Antibody Fv variants against an Achromobacter RNA-binding protein

The target was an RNA-binding protein from Achromobacter: MAALLINQVEDTTSDEEVRAFLVKYGFPAPDGVKRVPSEGDRPAVLVTFDGVTEPELQALLPRIHQMFWKNHTISALVMRAPIE

The starting Fv had heavy (H:) and light (L:) chains, each numbered sequentially: VH: QVQLVQSGAEVKKPGSSVKVSCKASGGSFSTSSINWVRQAPGQGLEWMGGIQVVTGKTNYAQKFQGRVTITADKSTSTAYMELSSLRSEDTAVYYCAREEILGPGSPEVMAVWGQGTTVTVSS VL: QSVLTQPPSASGTPGQRVTISCSGSSSNKSIYYFNWYQQLPGTAPKLLIYDDNKRPSGVPDRFSGSKSGTSASLAISGLQSEDEADYYCAALDVSLAAWVFGGGIKLTVL

Backbone model:
């Protein structure tokens, strides 16, 4: 299971807004959105995509990486989804 | 330069299926999304569904869920749309369209269209 | 049922400015941006405006788009006879990940 870590997403930005943003820019509909526990001023979200591999998600990354969204320049990183 | 070339016209009987092809040239097929849009005679445009080639993920309009199957073959740069259980109201021109990102910070848009494939369903 | 509503027809005379409307439902908050297509008889749709107000390369600047709330407008200034066509607004419903089209509007140039 592949995941997308998106930095600079304020806690006031809803999960639905995150999903809408990703779909708008050509990502598959997310299967999960989680707030990443954080110390300090670096709010982030972890987005999971069932049935999407890391290389496939990496190919989509340039669509949003370093885009200005919701008053921040966001950065995104593909990673393996945590097992829960 | 991206082009989409579709398969030729088809005449079908009610209850049968049709499979239309859409061959892409130019641009990167594997990172694209291919959509299918139909237009009945004298009517407007109607989105049927699409496929994101890189992930293989499909999405279908609710009206066609269960009757439409969209696939892609990366090795031939070809997308397919199959519509089953055909009825006379499925008589239409069927277009494929490729999404593009046309500028920095812009969302994808269906920018490149095939020439259309006429499917006639009659008994 | 169409999520995007367009009047069925409009008309204008050469040189006039005409505005073509597209209304989204106030109950559908999942429409964030609009595209516009021109369709000449017997041809595939052609992208005219994307992302509310942007023109692809090759589209004349007399075509302009705008958005207000859940509604969009296409303006054509300096109307020409070749502008006689069907015009469709389109949007991505981001909650469904589904494209939607307006019903189309036939523009007649008199």

All structures, and all gains, losses and neutral effects, were computed rather than measured.

For the H:P107L/L:Y33N variant, predicted affinity fell relative to the starting Fv, which remained the parent sequence. H:P107 in CDR-H3 had rested against target K24 and Y25, and L:Y33 in CDR-L1 against the same lysine. Removing both rings may have loosened this packing, but the variant could not be placed reliably on the target.

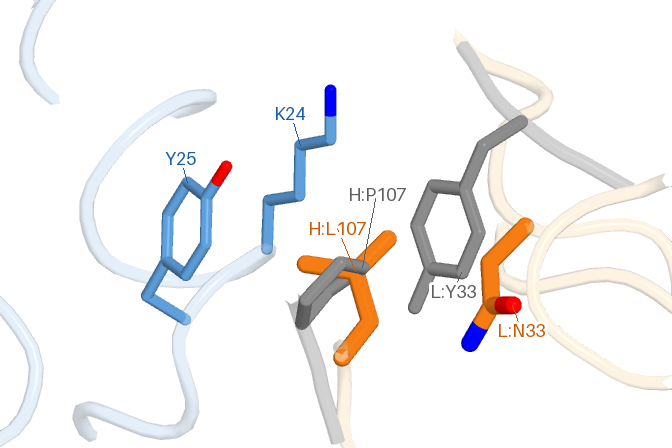
H:P107L/L:Y33N near target K24 and Y25, with old side chains in gray, new ones in orange and target residues in blue. Dashes in these pictures mark polar contacts in a single prediction; the discussion ignores those that don't recur across predictions.

Modelled binding strength for H:G105D/H:P107S was far lower than for the parent sequence. The backbone of H:G105 had hydrogen-bonded to target Y25, which H:P107 also touched. No dependable complex emerged, but glycine permits unusual backbone angles and proline restricts them, so replacing both may have reshaped CDR-H3.

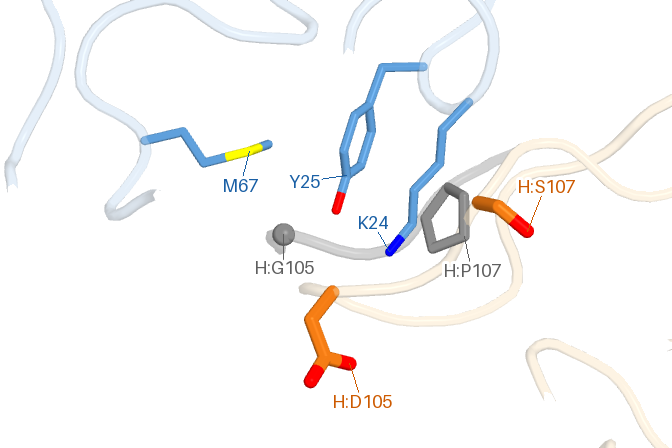
H:G105D/H:P107S near target K24, Y25 and M67.

Set against the parent sequence, H:T55K was predicted to bind far more weakly. H:T55 in CDR-H2 had contacted V52 in a target loop. A long, charged lysine probably fitted poorly beside this nonpolar residue, although its position was uncertain.

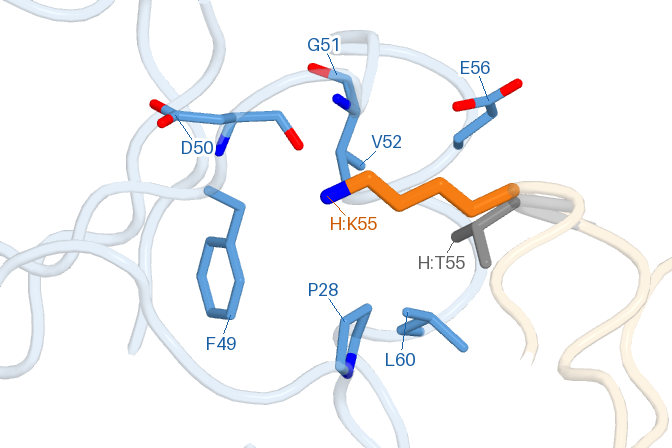
H:T55K overlaid on the parent pose near target P28, V52 and E56.

For H:T55R/H:G105L, computed affinity fell sharply. The edits put another long cation where threonine had met target V52, and a bulky residue in place of the glycine bonded to target Y25. Either could have been responsible, and the variant's contacts could not be established.

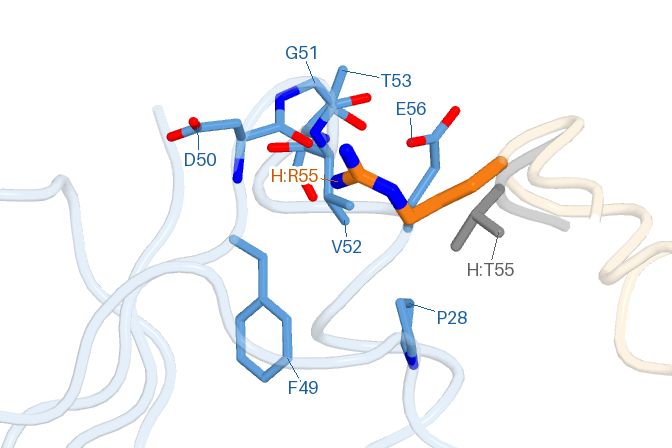
H:T55R overlaid on the parent pose near target P28, D50 and V52.

Predicted binding of H:K57N/L:V94H was much weaker than that of the parent sequence. H:K57 in CDR-H2 had lain against target P28 and hydrogen-bonded to the backbone of target D50. L:V94 in CDR-L3 had met the target helix at A20, V23 and K24. Asparagine may have been too short, or histidine too large, but there was no reliable structure to check.

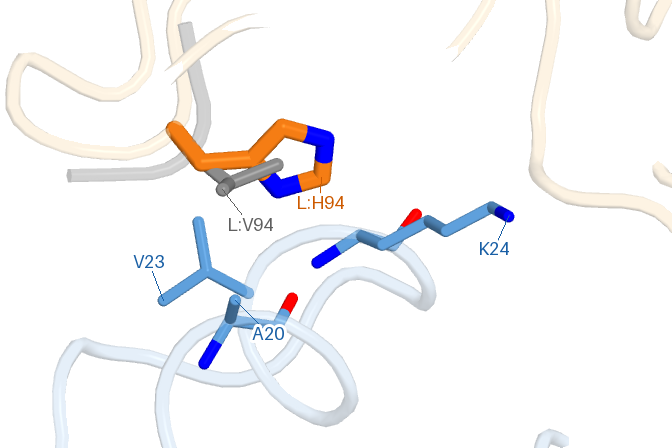
L:V94H near target A20, V23 and K24.

Compared with the parent sequence, H:K57V/H:P107W was expected to bind far less tightly. Valine could not supply the lysine's side-chain hydrogen bond to target D50, and tryptophan added considerable bulk beside target K24 and Y25. The binding mode was unresolved, and the two effects could not be separated.

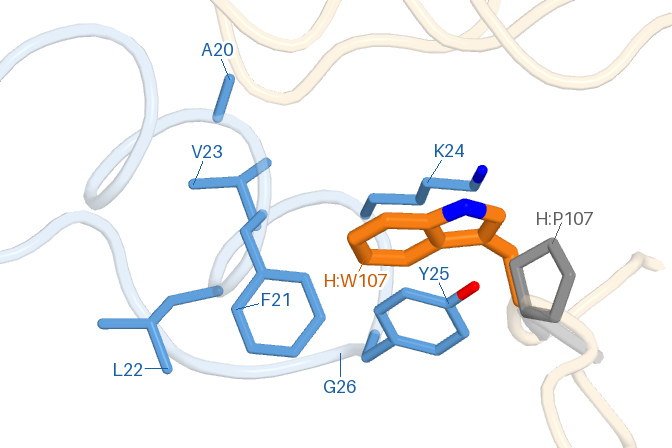
H:P107W overlaid on the parent pose near target V23, K24 and Y25.

For H:T55H, predicted affinity dropped steeply, again without a trustworthy complex. Histidine is mostly uncharged, so its resemblance to lysine in outcome suggested that size, more than charge, was the difficulty beside target V52.

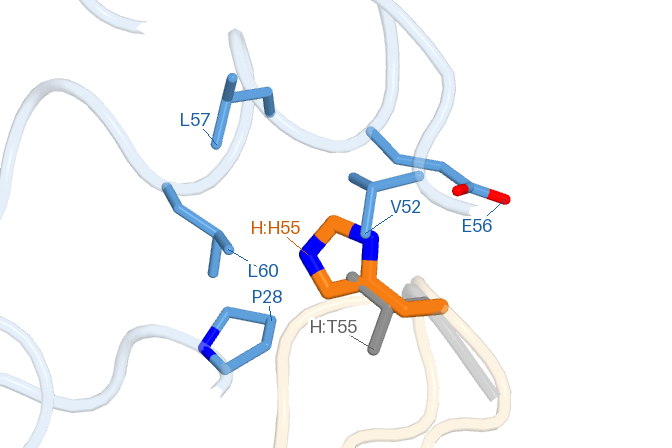
H:T55H overlaid on the parent pose near target P28, V52 and L60.

Computed binding strength for H:E108M/L:V94T was far higher than for the parent sequence, and both edits were carried forward. H:E108 in CDR-H3 had formed a salt bridge with target R63. Methionine instead lay across target Y25, G26 and R63, with a hydrogen bond between its backbone and that of target K24. H:I101 also gained contact with target R63, while L:T94 kept target A20 and V23 but lost K24. Broader packing plausibly outweighed the salt bridge, although neither edit was tested alone.

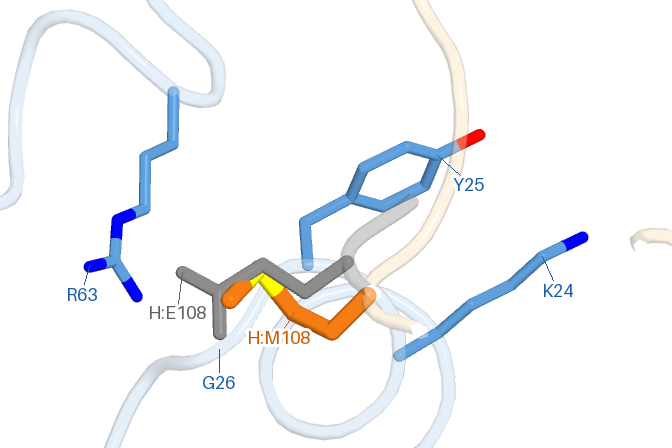
H:E108M near target K24, Y25, G26 and R63.

Against this new parent sequence, L:Y32D/L:Y33T was predicted to bind more tightly, and the pair was retained. The CDR-L1 tyrosines had contacted target A20 and K24, respectively. L:D32 now formed a salt bridge with target K24, L:T33 only grazed that lysine, and L:T94 regained contact with it. Pairing the lysine's charge may have been worth more than the aromatic packing, though the gain belonged to the edits jointly.

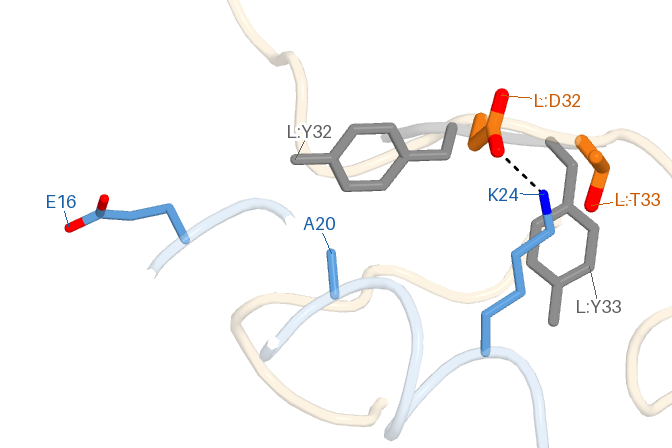
L:Y32D/L:Y33T near target E16, A20 and K24.

For H:Q52I, modelled affinity rose, and the variant became the parent sequence. The CDR-H2 glutamine had touched target P28 and hydrogen-bonded to the backbone of target G26. Isoleucine gave up that bond and settled against target F27, P28 and L60. This nonpolar patch appeared to suit a branched hydrocarbon better than an amide.

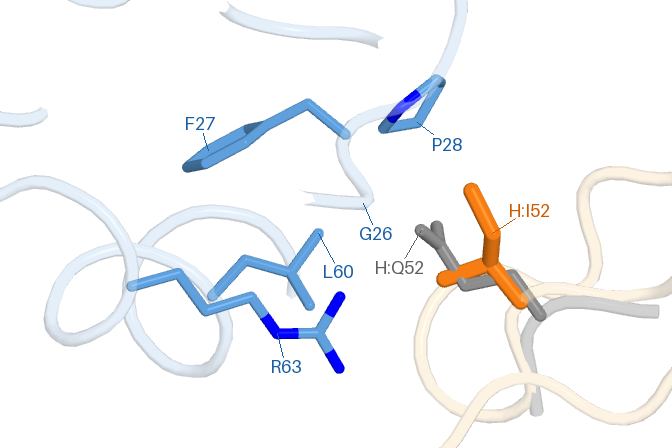
H:Q52I near target G26, F27, P28 and L60.

Predicted binding strength for H:G105A/H:S106R was about level with the parent sequence, which was kept. H:S106 had only brushed target Y25, whereas arginine hydrogen-bonded to the target backbone at P62 and H65 and leaned on M67. H:T55 also gained packing with target P28. However, H:A105 lacked the glycine's bond to target Y25, and target K24 lost its contact with H:P107 and its backbone bond to H:M108. Gains and losses seemed to cancel.

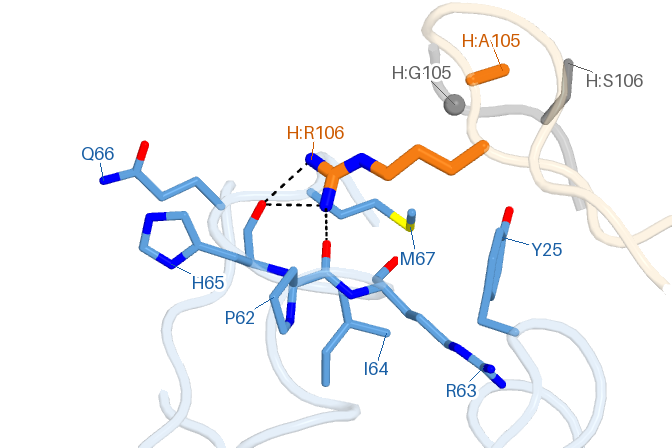
H:G105A/H:S106R near target Y25, P62, H65 and M67, with the parent overlaid on the variant's pose.

H:S33N/H:P107F and the parent sequence were computed to bind about equally, and the edits were not adopted. In CDR-H1, asparagine turned the serine's marginal contacts into hydrogen bonds with target R63 and the backbone of target G26. Phenylalanine preserved the proline's packing against target K24 and Y25, so proline appeared dispensable in this setting. Nearby contacts also shifted, but the structure did not explain why the added bonds brought no benefit.

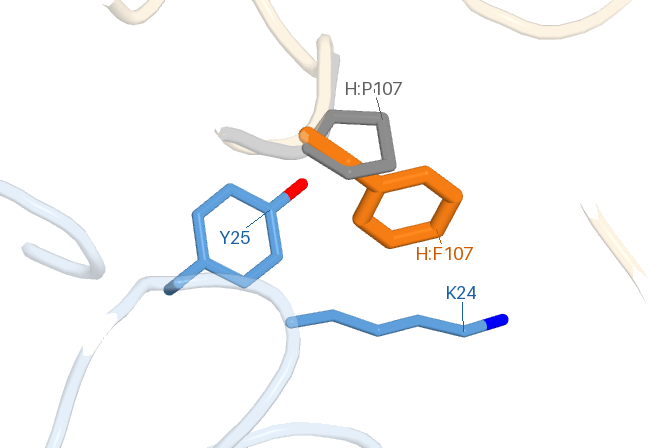
H:P107F near target K24 and Y25.

For H:I52M/H:V54K, expected affinity fell, leaving the parent sequence unchanged. Methionine still met target F27 and P28, while lysine kept the valine's contact with target E56 and added A59. Both CDR-H2 positions lost target L60, however, and H:K57 lost target V52. Poorer coverage of these hydrophobic residues was a likely cause.

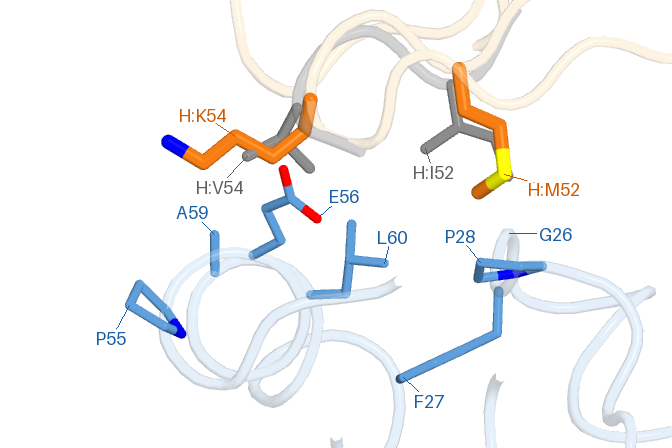
H:I52M/H:V54K near target F27, P28, E56, A59 and L60.

Modelled binding of H:I101W/H:S106F was roughly level with the parent sequence, and neither edit was kept. Tryptophan extended the isoleucine's contact with target R63 to P62, phenylalanine skimmed target Y25 as serine had, and H:I52 lost target L60. The larger CDR-H3 side chains apparently offered no net advantage.

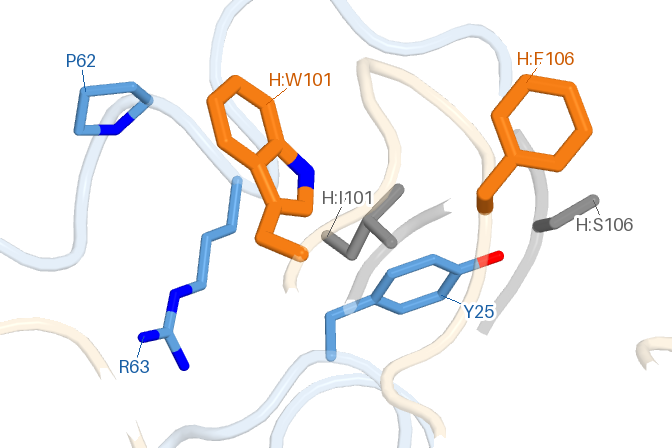
H:I101W/H:S106F near target Y25, P62 and R63.

Relative to the parent sequence, H:T55Y was predicted to bind far more weakly. The threonine made only light contacts in this background, and tyrosine pressed more closely against target P28 and V52. Yet H:K57 lost its packing with those same residues, and H:I52 lost target F27. The ring seemed to displace its neighbours, consistent with the size limit suggested by lysine, arginine and histidine.

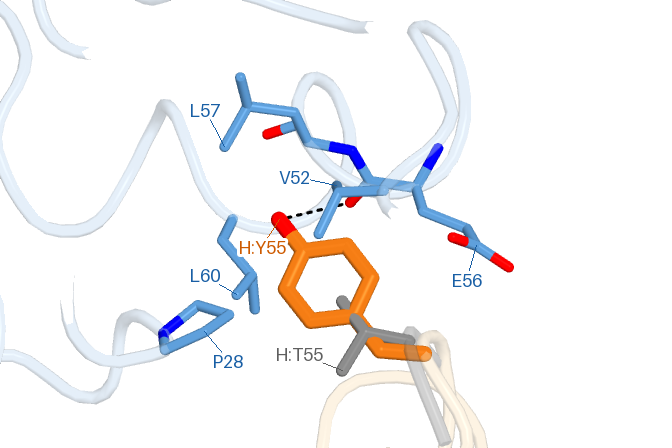
H:T55Y near target P28, V52, E56 and L60.

For H:I52D/H:P107D, computed affinity fell far below that of the parent sequence. H:D52 made only glancing contact with target G26, P28 and L60, and H:D107 kept target K24 but lost Y25. A new contact between H:M108 and target K24 evidently did not compensate. Carboxylates are costly to remove from water, which probably made them poor partners for these nonpolar and aromatic surfaces.

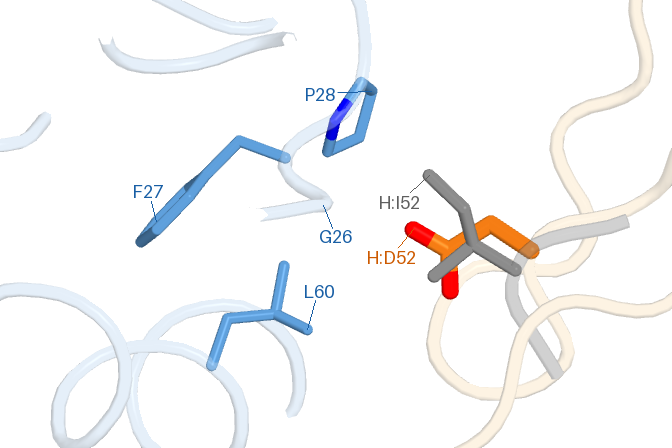
H:I52D near target G26, F27, P28 and L60.

The best design overall, H:Q52I/H:E108M/L:Y32D/L:Y33T/L:V94T, had a confidently modelled interface and was predicted to bind far more tightly than the starting Fv: VH: QVQLVQSGAEVKKPGSSVKVSCKASGGSFSTSSINWVRQAPGQGLEWMGGIIVVTGKTNYAQKFQGRVTITADKSTSTAYMELSSLRSEDTAVYYCAREEILGPGSPMVMAVWGQGTTVTVSS VL: QSVLTQPPSASGTPGQRVTISCSGSSSNKSIDTFNWYQQLPGTAPKLLIYDDNKRPSGVPDRFSGSKSGTSASLAISGLQSEDEADYYCAALDTSLAAWVFGGGIKLTVL

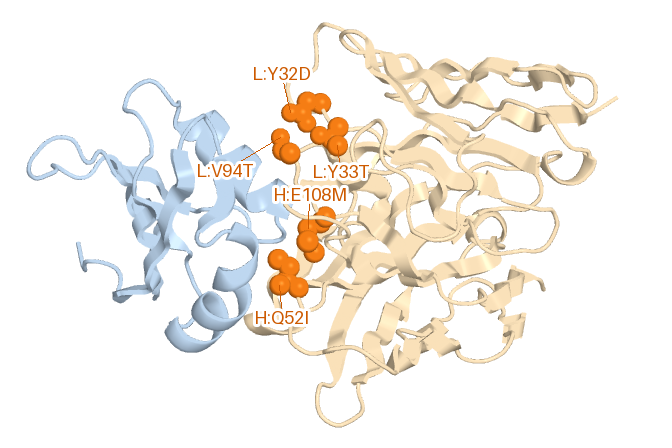
The final complex, with the target in pale blue, the binder in pale orange and side chains that differ from the start as orange spheres.

The predictions favoured a hydrophobic core, with isoleucine at H:52 against target F27, P28 and L60, valine at H:54 also covering L60, and methionine at H:108 across target Y25, G26 and R63, supported by H:I101. Around it, they favoured an acid at L:32 for target K24, lysine at H:57 to reach the backbone of target D50, and glycine at H:105 with proline or possibly phenylalanine at H:107 beside target Y25. A backbone hydrogen bond from H:T31 to target R63 and packing of L:L92 and L:T94 on the target helix completed the interface. Apart from those at H:52 and H:55, the preferences rested on paired edits. The predictions argued against large side chains at H:55, where threonine fared best, against aspartate at H:52, H:105 or H:107 in the combinations tried, and against adding contacts at the expense of existing packing.